# Nanobody design against an SCP2 domain-containing protein

The target is an SCP2 domain-containing protein from a Candidatus Helarchaeota archaeon.

Target sequence, possibly a single domain: MKTEIEIIGEMLFATYYSKEKEERDKLTEDWNRTFLITIKEQGTLIVSIIDGEISIKVIEEGEEKPEVDFEMEADVETLTKFTVYSSYGIKDWFKRFGNILRRKVKFKPFRKIRDVIRMARIMGV

Starting nanobody, numbered sequentially along the chain: QVQLVESGGGLVQAGGSLRLSCAVSGRLFSIAAIGWFRQAPGKEREFVAGIILRNDYTYVADSAKGRFTISRDNAKNSVYLQMDSLKPEDTALYYCAAARLAAAPFLIFPSLYDYWGQGTQVTVSS

The two are predicted to dock like this:
């Protein structure tokens, strides 16, 4: 039986490849990253995007974390809003999501906020 | 402002089929996704299938994959759950639910759905 975090990972993978190749290429142009997404009460995914190809794995509790470009932690409701609002321009995204980001999202390092926004567009349909 | 009414439940023998309907009324333009959930006595509510209305992206839970199909009819403002090859373990109260904000990876979570119908009973006899 699949866990909820495994299902999220599978759906994220499927969502990315359901996009047209042109859209995938735009989202990942010159953007090779490995990052962690911790989903409160669910678990942690490690996501790599290398040359436009995505890979996603669940990190088991106690498993050694690899070196990553950035990390993000939020609950499911916050990630849903984060993903939905990512289709807006960056100014509108901050207008709609900025207070939520400060209160309900942990990410590090802080300088990587544009990478986090790109991730949200990749997660969306 | 959004109302959901399920229909199509009933008693069916194992191996049979049923089609559930979710009639959606009210502010339809504000709804991003429709999901079907079910709850058997003594069990937690579980996700069955969902659809994102903007692009008809669908997801069906593993327990129902290959047997159940979710679809919609825009002319009737309805979403359907076609249930084939029914098993006794599919016996449950089936709910449709609507979410104002939705993203595909998170469709399985009941907490993200803002409006809920009252449910329709499906009973599968052996």
């Amino acid at each position: 039986m699949k866990t909820e975090i495994e299902i999220i990972g599978e759906m994220l993978f499927a969502t990315y490849y359901s996009k047209e190749k042109e859209e995938r290429d735009k989202l990942t142009e010159d953007w090779n990253r490995t990052f962690l997404i911790t989903i409160k009460e669910q678990g942690t995914l490690i996501v790599s995007i290398i040359d436009g190809e995505i890979s996603i794995k669940v990190i088991e509790e106690g498993e050694e974390k690899p070196e990553v470009d950035f990390e993000m932690e939020a609950d499911v409701e916050t990630l849903t809003k984060f993903t939905v609002y990512s289709s807006y321009g960056i100014k509108d995204w901050f207008k709609r999501f900025g207070n939520i980001l400060r209160r309900k999202v942990k990410f590090k390092p802080f300088r990587k906020i544009r990478d986090v926004i790109r991730m949200a567009r990749i997660m969306g349909v | 402002q959004v109302q959901l009414v399920e229909s199509g439940g009933g008693l069916v023998q194992a191996g049979g089929s049923l089609r559930l309907s979710c009639a959606v009324s009210g502010r339809l333009f504000s709804i991003a996704a429709i999901g079907w959930f079910r709850q058997a006595p003594g069990k937690e509510r579980e996700f069955v299938a969902g659809i994102i209305l903007r692009n008809d992206y669908t997801y069906v839970a593993d327990s129902a994959k290959g047997r159940f199909t979710i679809s919609r009819d825009n002319a009737k403002n309805s979403v359907y759950l076609q249930m084939d090859s029914l098993k006794p373990e599919d016996t449950a109260l089936y709910y449709c639910a609507a979410a104002r904000l939705a993203a595909a990876p998170f469709l399985i979570f009941p907490s993200l759905y803002d409006y809920w119908g009252q449910g329709t009973q499906v009973t599968v006899s052996s």

All structures and effects described here are computed predictions, and none comes from a binding measurement.

## L101F, A103L, A104L and F109I

Together, the CDR3 substitutions L101F, A103L, A104L and F109I are predicted to be very harmful. The three enlarged side chains each gain some contact: F101 with target Y85, L103 with target T80 and L104 with target M11. I109 keeps the phenylalanine's target partners, E4, I8, Q42 and V76.

Meanwhile, the binder's framework residue D62 loses its salt bridge to target K2. Extra bulk may disturb how the loop sits, but no single substitution can be blamed. The starting design remains the running best.

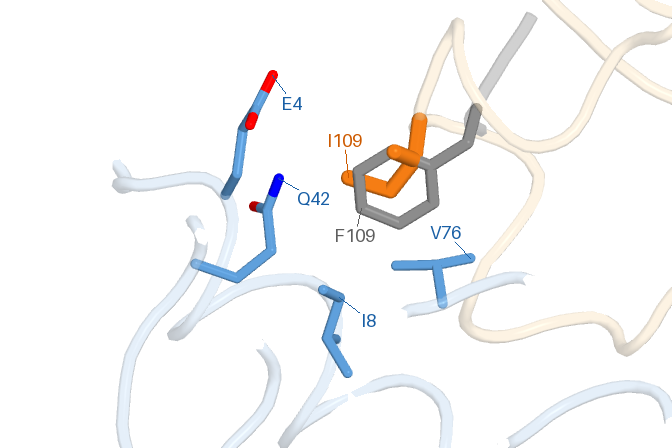
F109I beside target E4, I8, Q42 and V76, with the old side chain gray, the new one orange and target residues blue. Throughout, dashed lines are the polar contacts of just the one model drawn; some don't hold up in repeat predictions, and the text doesn't count them.

## A32S, Y57F, L101D and S111R

This candidate combines A32S, Y57F, L101D and S111R, and the set is predicted to be helpful. In CDR2, Y57 only grazed the target, whereas F57 rests against target A14, T15, S18 and V125. Shedding the hydroxyl may let the ring settle on this small, partly nonpolar patch.

In CDR3, D101 trades hydrophobic packing for a salt bridge to target K81, and R111 forms one with target E77, where serine had no steady contact. Binder Y59 gains a hydrogen bond to target E10, while S32 in CDR1 stays clear of the interface. All four substitutions enter the running best.

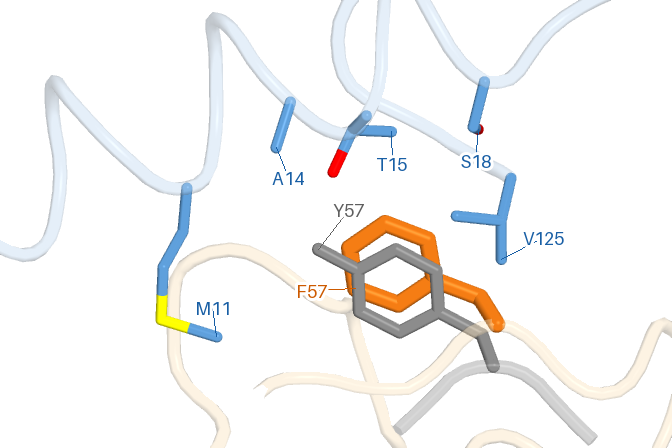
Y57F with target M11, A14, T15, S18 and V125.

## R54S, P110R, R111E and L112N

Introducing R54S, P110R, R111E and L112N is predicted to be harmful. R111E removes the salt bridge to target E77, and a glutamate is poorly matched to that acidic neighbor. S54 gives up arginine's hydrogen bond to the target V125 backbone.

N112 hydrogen-bonds to target T80 but abandons leucine's packing on target V76 and E77. Binder position 110 has no steady contact either way. The running best is unchanged.

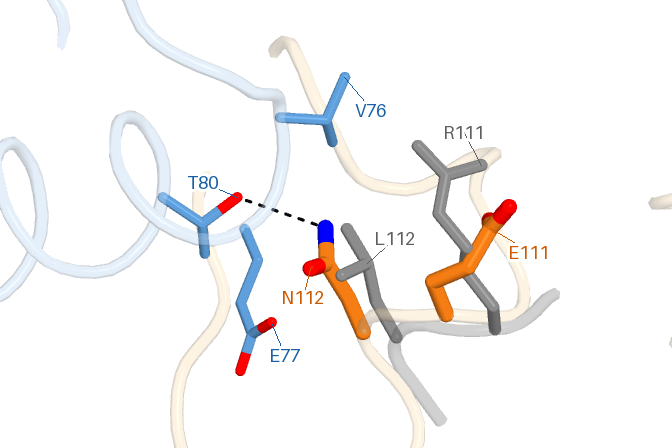
L112N and R111E near target V76, E77 and T80.

## F57L, A103I, A104V and R111K

The candidate carrying F57L, A103I, A104V and R111K is predicted to be harmful and is set aside. L57 retains only target S18 from the patch the ring covered. I103 loses target T80, and V104 shifts from target T15 to M11.

K111 keeps the positive charge but not the salt bridge to target E77. Arginine's longer reach and broader charged group may matter here.

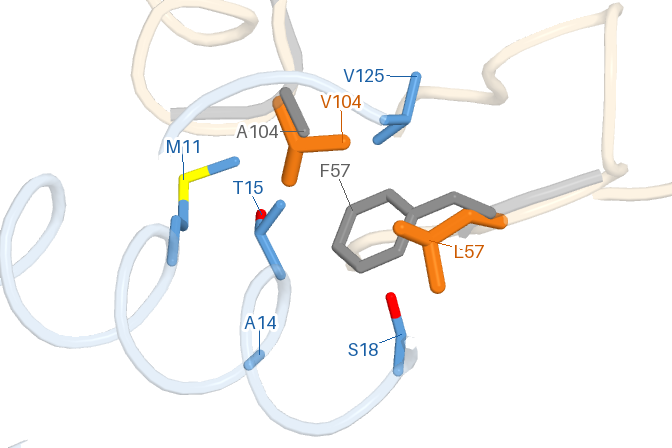
F57L and A104V with target M11, A14, T15, S18 and V125.

## F57I, P105R, L107F and L112M

F57I, P105R, L107F and L112M are jointly predicted to be very harmful. No reliable bound arrangement emerges, so only the old contacts offer clues. Binder P105 lay against target L12, L107 against M11, and L112 against V76 and E77.

Replacing proline with arginine removes a backbone constraint and puts charge at a hydrophobic contact. That is one plausible cause, alongside the loss of the F57 ring. None of these substitutions is kept.

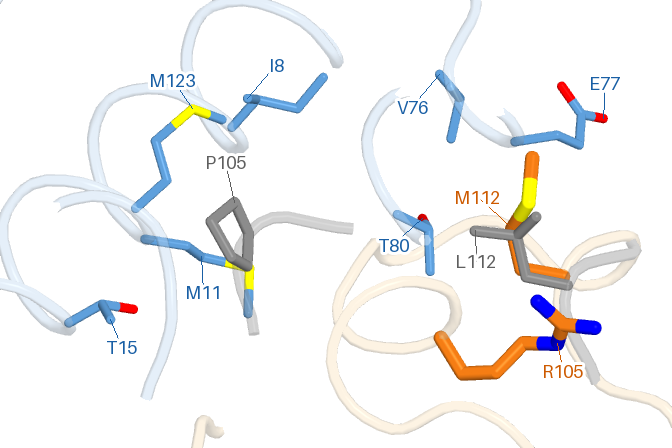
P105R and L112M, laid onto the earlier design's pose, with target I8, M11, T15, V76, E77, T80 and M123.

## N55D, Y59I, A103Y and R111S

A candidate with N55D, Y59I, A103Y and R111S is predicted to be very harmful. Y103 adds packing on target L12, M123, G124 and V125, plus a hydrogen bond to the M123 backbone.

However, I59 loses tyrosine's contact with target I7 and its hydrogen bond to E10, S111 loses the bridge to target E77, and D55 has no steady partner. One well-connected side chain does not guarantee a better interface, and the running best stands.

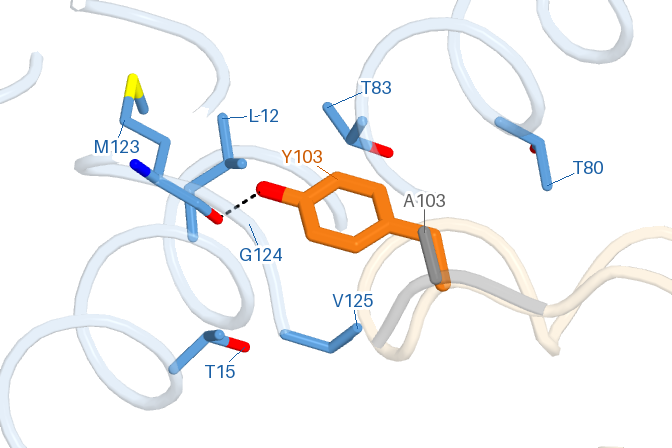
A103Y among target L12, T15, T80, T83, M123, G124 and V125.

## I34T, F57Y, D101L and R111S

Combining I34T with the reversions F57Y, D101L and R111S is predicted to be harmful. Y57 again only skims its patch, the salt bridges to target K81 and E77 disappear, and L101 leans on target V84 instead.

Binder position 34 makes no steady contact before or after. The result supports the earlier trio as a group without separating its members, and the candidate is dropped.

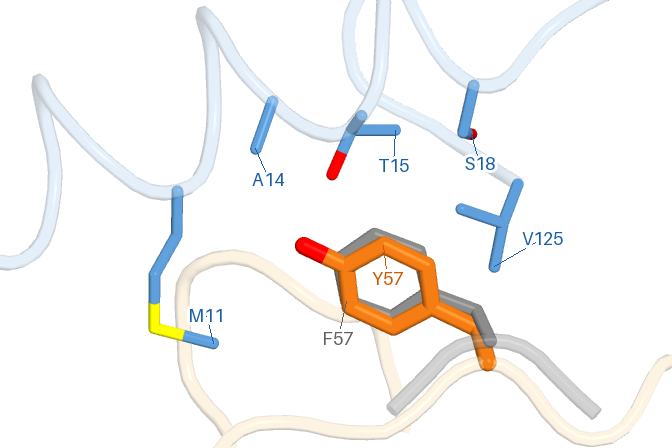
F57Y with target M11, A14, T15, S18 and V125.

## Y59L, F106L, L107M and F109Y

Y59L, F106L, L107M and F109Y make a combination that is predicted to be very harmful. L59 loses target I7 and E10, L106 no longer reaches target M123, and M107 leaves target M11.

Y109 gains a hydrogen bond to target Q42 but stops packing on E4. Thinner packing across the target's helices probably outweighs the new polar contact. The running best holds.

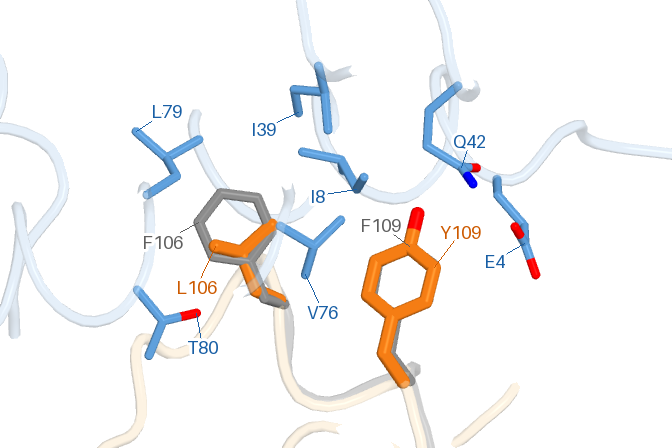
F106L and F109Y with target E4, I8, I39, Q42, V76, L79 and T80.

## I52S and A103G

The pair I52S and A103G is predicted to be helpful and joins the running best. Where A103 packed on target T80 and T83, G103 makes a backbone hydrogen bond to T80. Removing the methyl group may let the loop approach more closely. In CDR2, position 52 only brushes target V125 with either side chain.

Binder F57 gains target M11, although D101 now packs on target K81 without a salt bridge and R54 loses its hydrogen bond to target V125. Those two polar links thus appear dispensable.

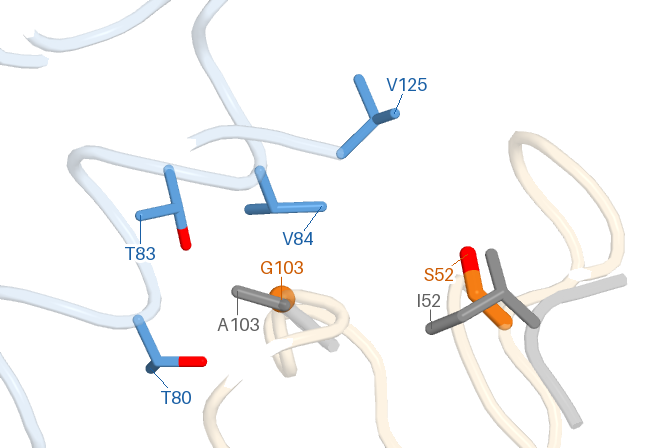
A103G and I52S with target T80, T83, V84 and V125.

## D101T and F109L

Making D101T and F109L together is predicted to be very harmful. In this comparison, binder D101 hydrogen-bonds to target Y85 and, through its backbone, to T80. T101 loses both bonds and packs on target K81, V84 and F97.

L109 keeps target E4 and V76 but loses I8 and Q42, suggesting that leucine cannot span the ring's site. Neither substitution is retained.

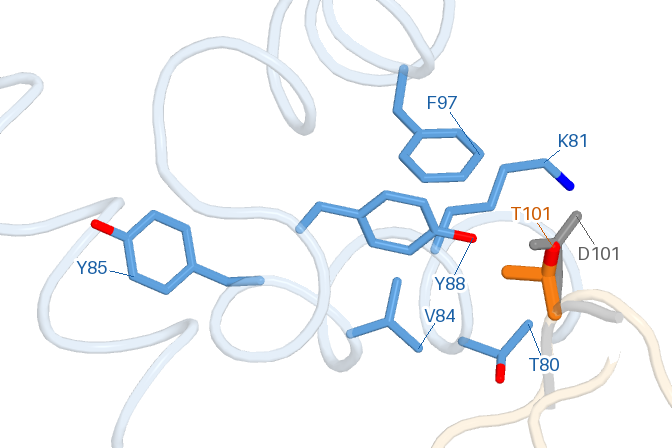
D101T with target T80, K81, V84, Y85, Y88 and F97.

## L53G and R100E

L53G in CDR2 and R100E in CDR3 are predicted to be helpful as a pair. Neither old side chain had a steady target contact. G53 now grazes target V125, E100 remains unengaged, and binder A102 gains packing on target T80.

These contacts explain little, so the benefit may come indirectly from loop shape or overall charge. Both substitutions are carried forward.

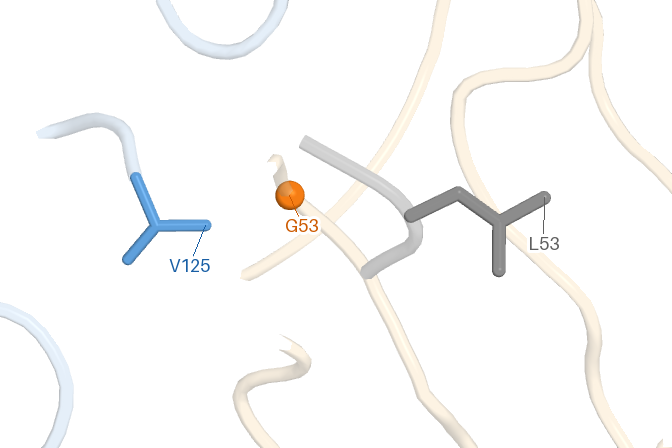
L53G near target V125, with the old binder laid onto the new pose.

## G103N and F109L

With G103N and F109L, the change is predicted to be harmful. N103 trades glycine's hydrogen bond to target T80 for one to the T83 backbone, and packs on target T83 and V84.

L109 again loses target I8 and Q42. This repeated loss points to a need for the ring, though leucine is never tested alone. The running best stays.

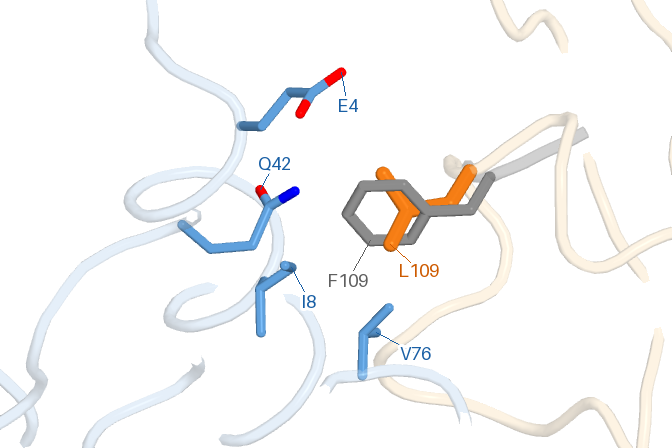
F109L with target E4, I8, Q42 and V76.

## E100K and I108D

Pairing E100K with I108D is predicted to be harmful. Binder I108 packed on target E4 and I7, whereas D108 loses that packing and brings a negative charge close to E4.

Repulsion is a likely contributor, although the charge reversal at binder position 100 could also act without direct contact. Both are discarded.

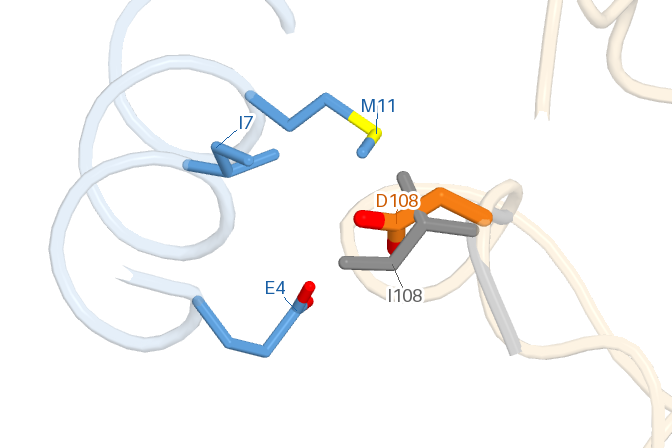
I108D near target E4, I7 and M11.

## Y59L and F106Y

Y59L plus F106Y is predicted to be harmful and is not adopted. L59 packs on target I7 and M11 but cannot hydrogen-bond to E10. Y106 keeps target I8, V76, L79 and T80 and adds T83, yet its hydroxyl may be costly to bury in this largely hydrophobic site. Binder D62 also loses its bridge to target K2.

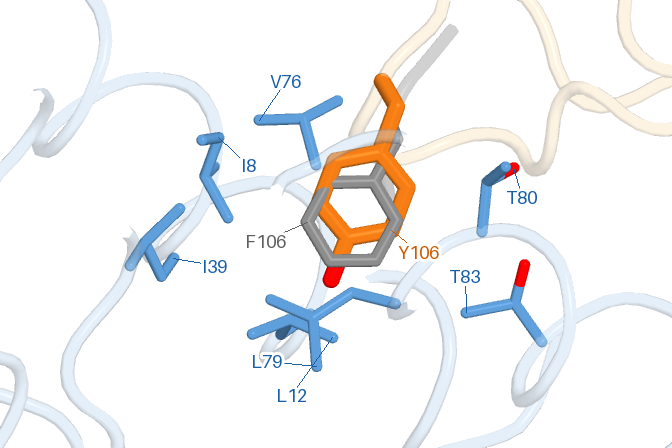
F106Y with target I8, L12, I39, V76, L79, T80 and T83.

## Y59L, G103K, F106L and L112R

The set Y59L, G103K, F106L and L112R is predicted to be very harmful, and no dependable complex is obtained. It removes two aromatic rings and places long, charged side chains where binder G103 met target T80 and L112 covered target V76, E77 and T80. Any of these could disrupt the fit, and the running best is unchanged.

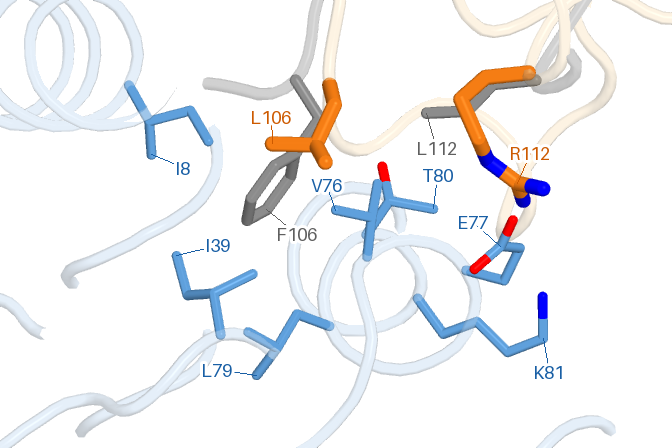
F106L and L112R, laid onto the earlier design's pose, with target I8, I39, V76, E77, L79, T80 and K81.

## What the target wants from a binder

The overall best design carries A32S, I52S, L53G, Y57F, R100E, L101D, A103G and S111R. It is predicted to be a large improvement on the start, with a confidently modelled interface.

Final sequence: QVQLVESGGGLVQAGGSLRLSCAVSGRLFSISAIGWFRQAPGKEREFVAGISGRNDFTYVADSAKGRFTISRDNAKNSVYLQMDSLKPEDTALYYCAAAEDAGAPFLIFPRLYDYWGQGTQVTVSS

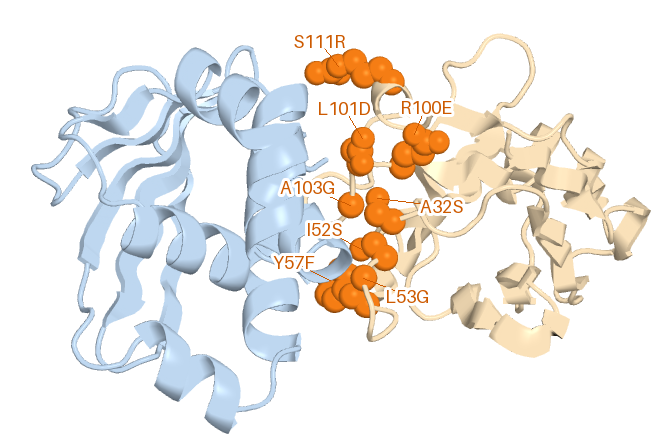
The final complex, with the target pale blue, the binder pale orange and side chains that differ from the start as orange spheres.

The predictions favor a hydrophobic CDR3 core. Binder F106 sits among target I8, V76, L79 and T80, and F109 spans target E4, I8, Q42 and V76. Binder P105, L107 and I108 extend the packing along the target helix from E4 to L12, while L112 covers target V76, E77 and T80.

In CDR2, they favor phenylalanine at 57, against target M11, A14, T15, S18 and V125, and tyrosine at 59, which packs on target I7 and M11 and hydrogen-bonds to E10. Binder G103 offers its backbone to target T80, while R111 and D62 pair with target E77 and K2. Aspartate is also favored at binder position 101, though its contacts vary between models.

The predictions discourage bulk at binder positions 103 and 104, replacing the rings at 57, 59, 106 and 109, and adding charge at 105, 108 or 112. Since every candidate changes several residues, these preferences remain inferences from combinations.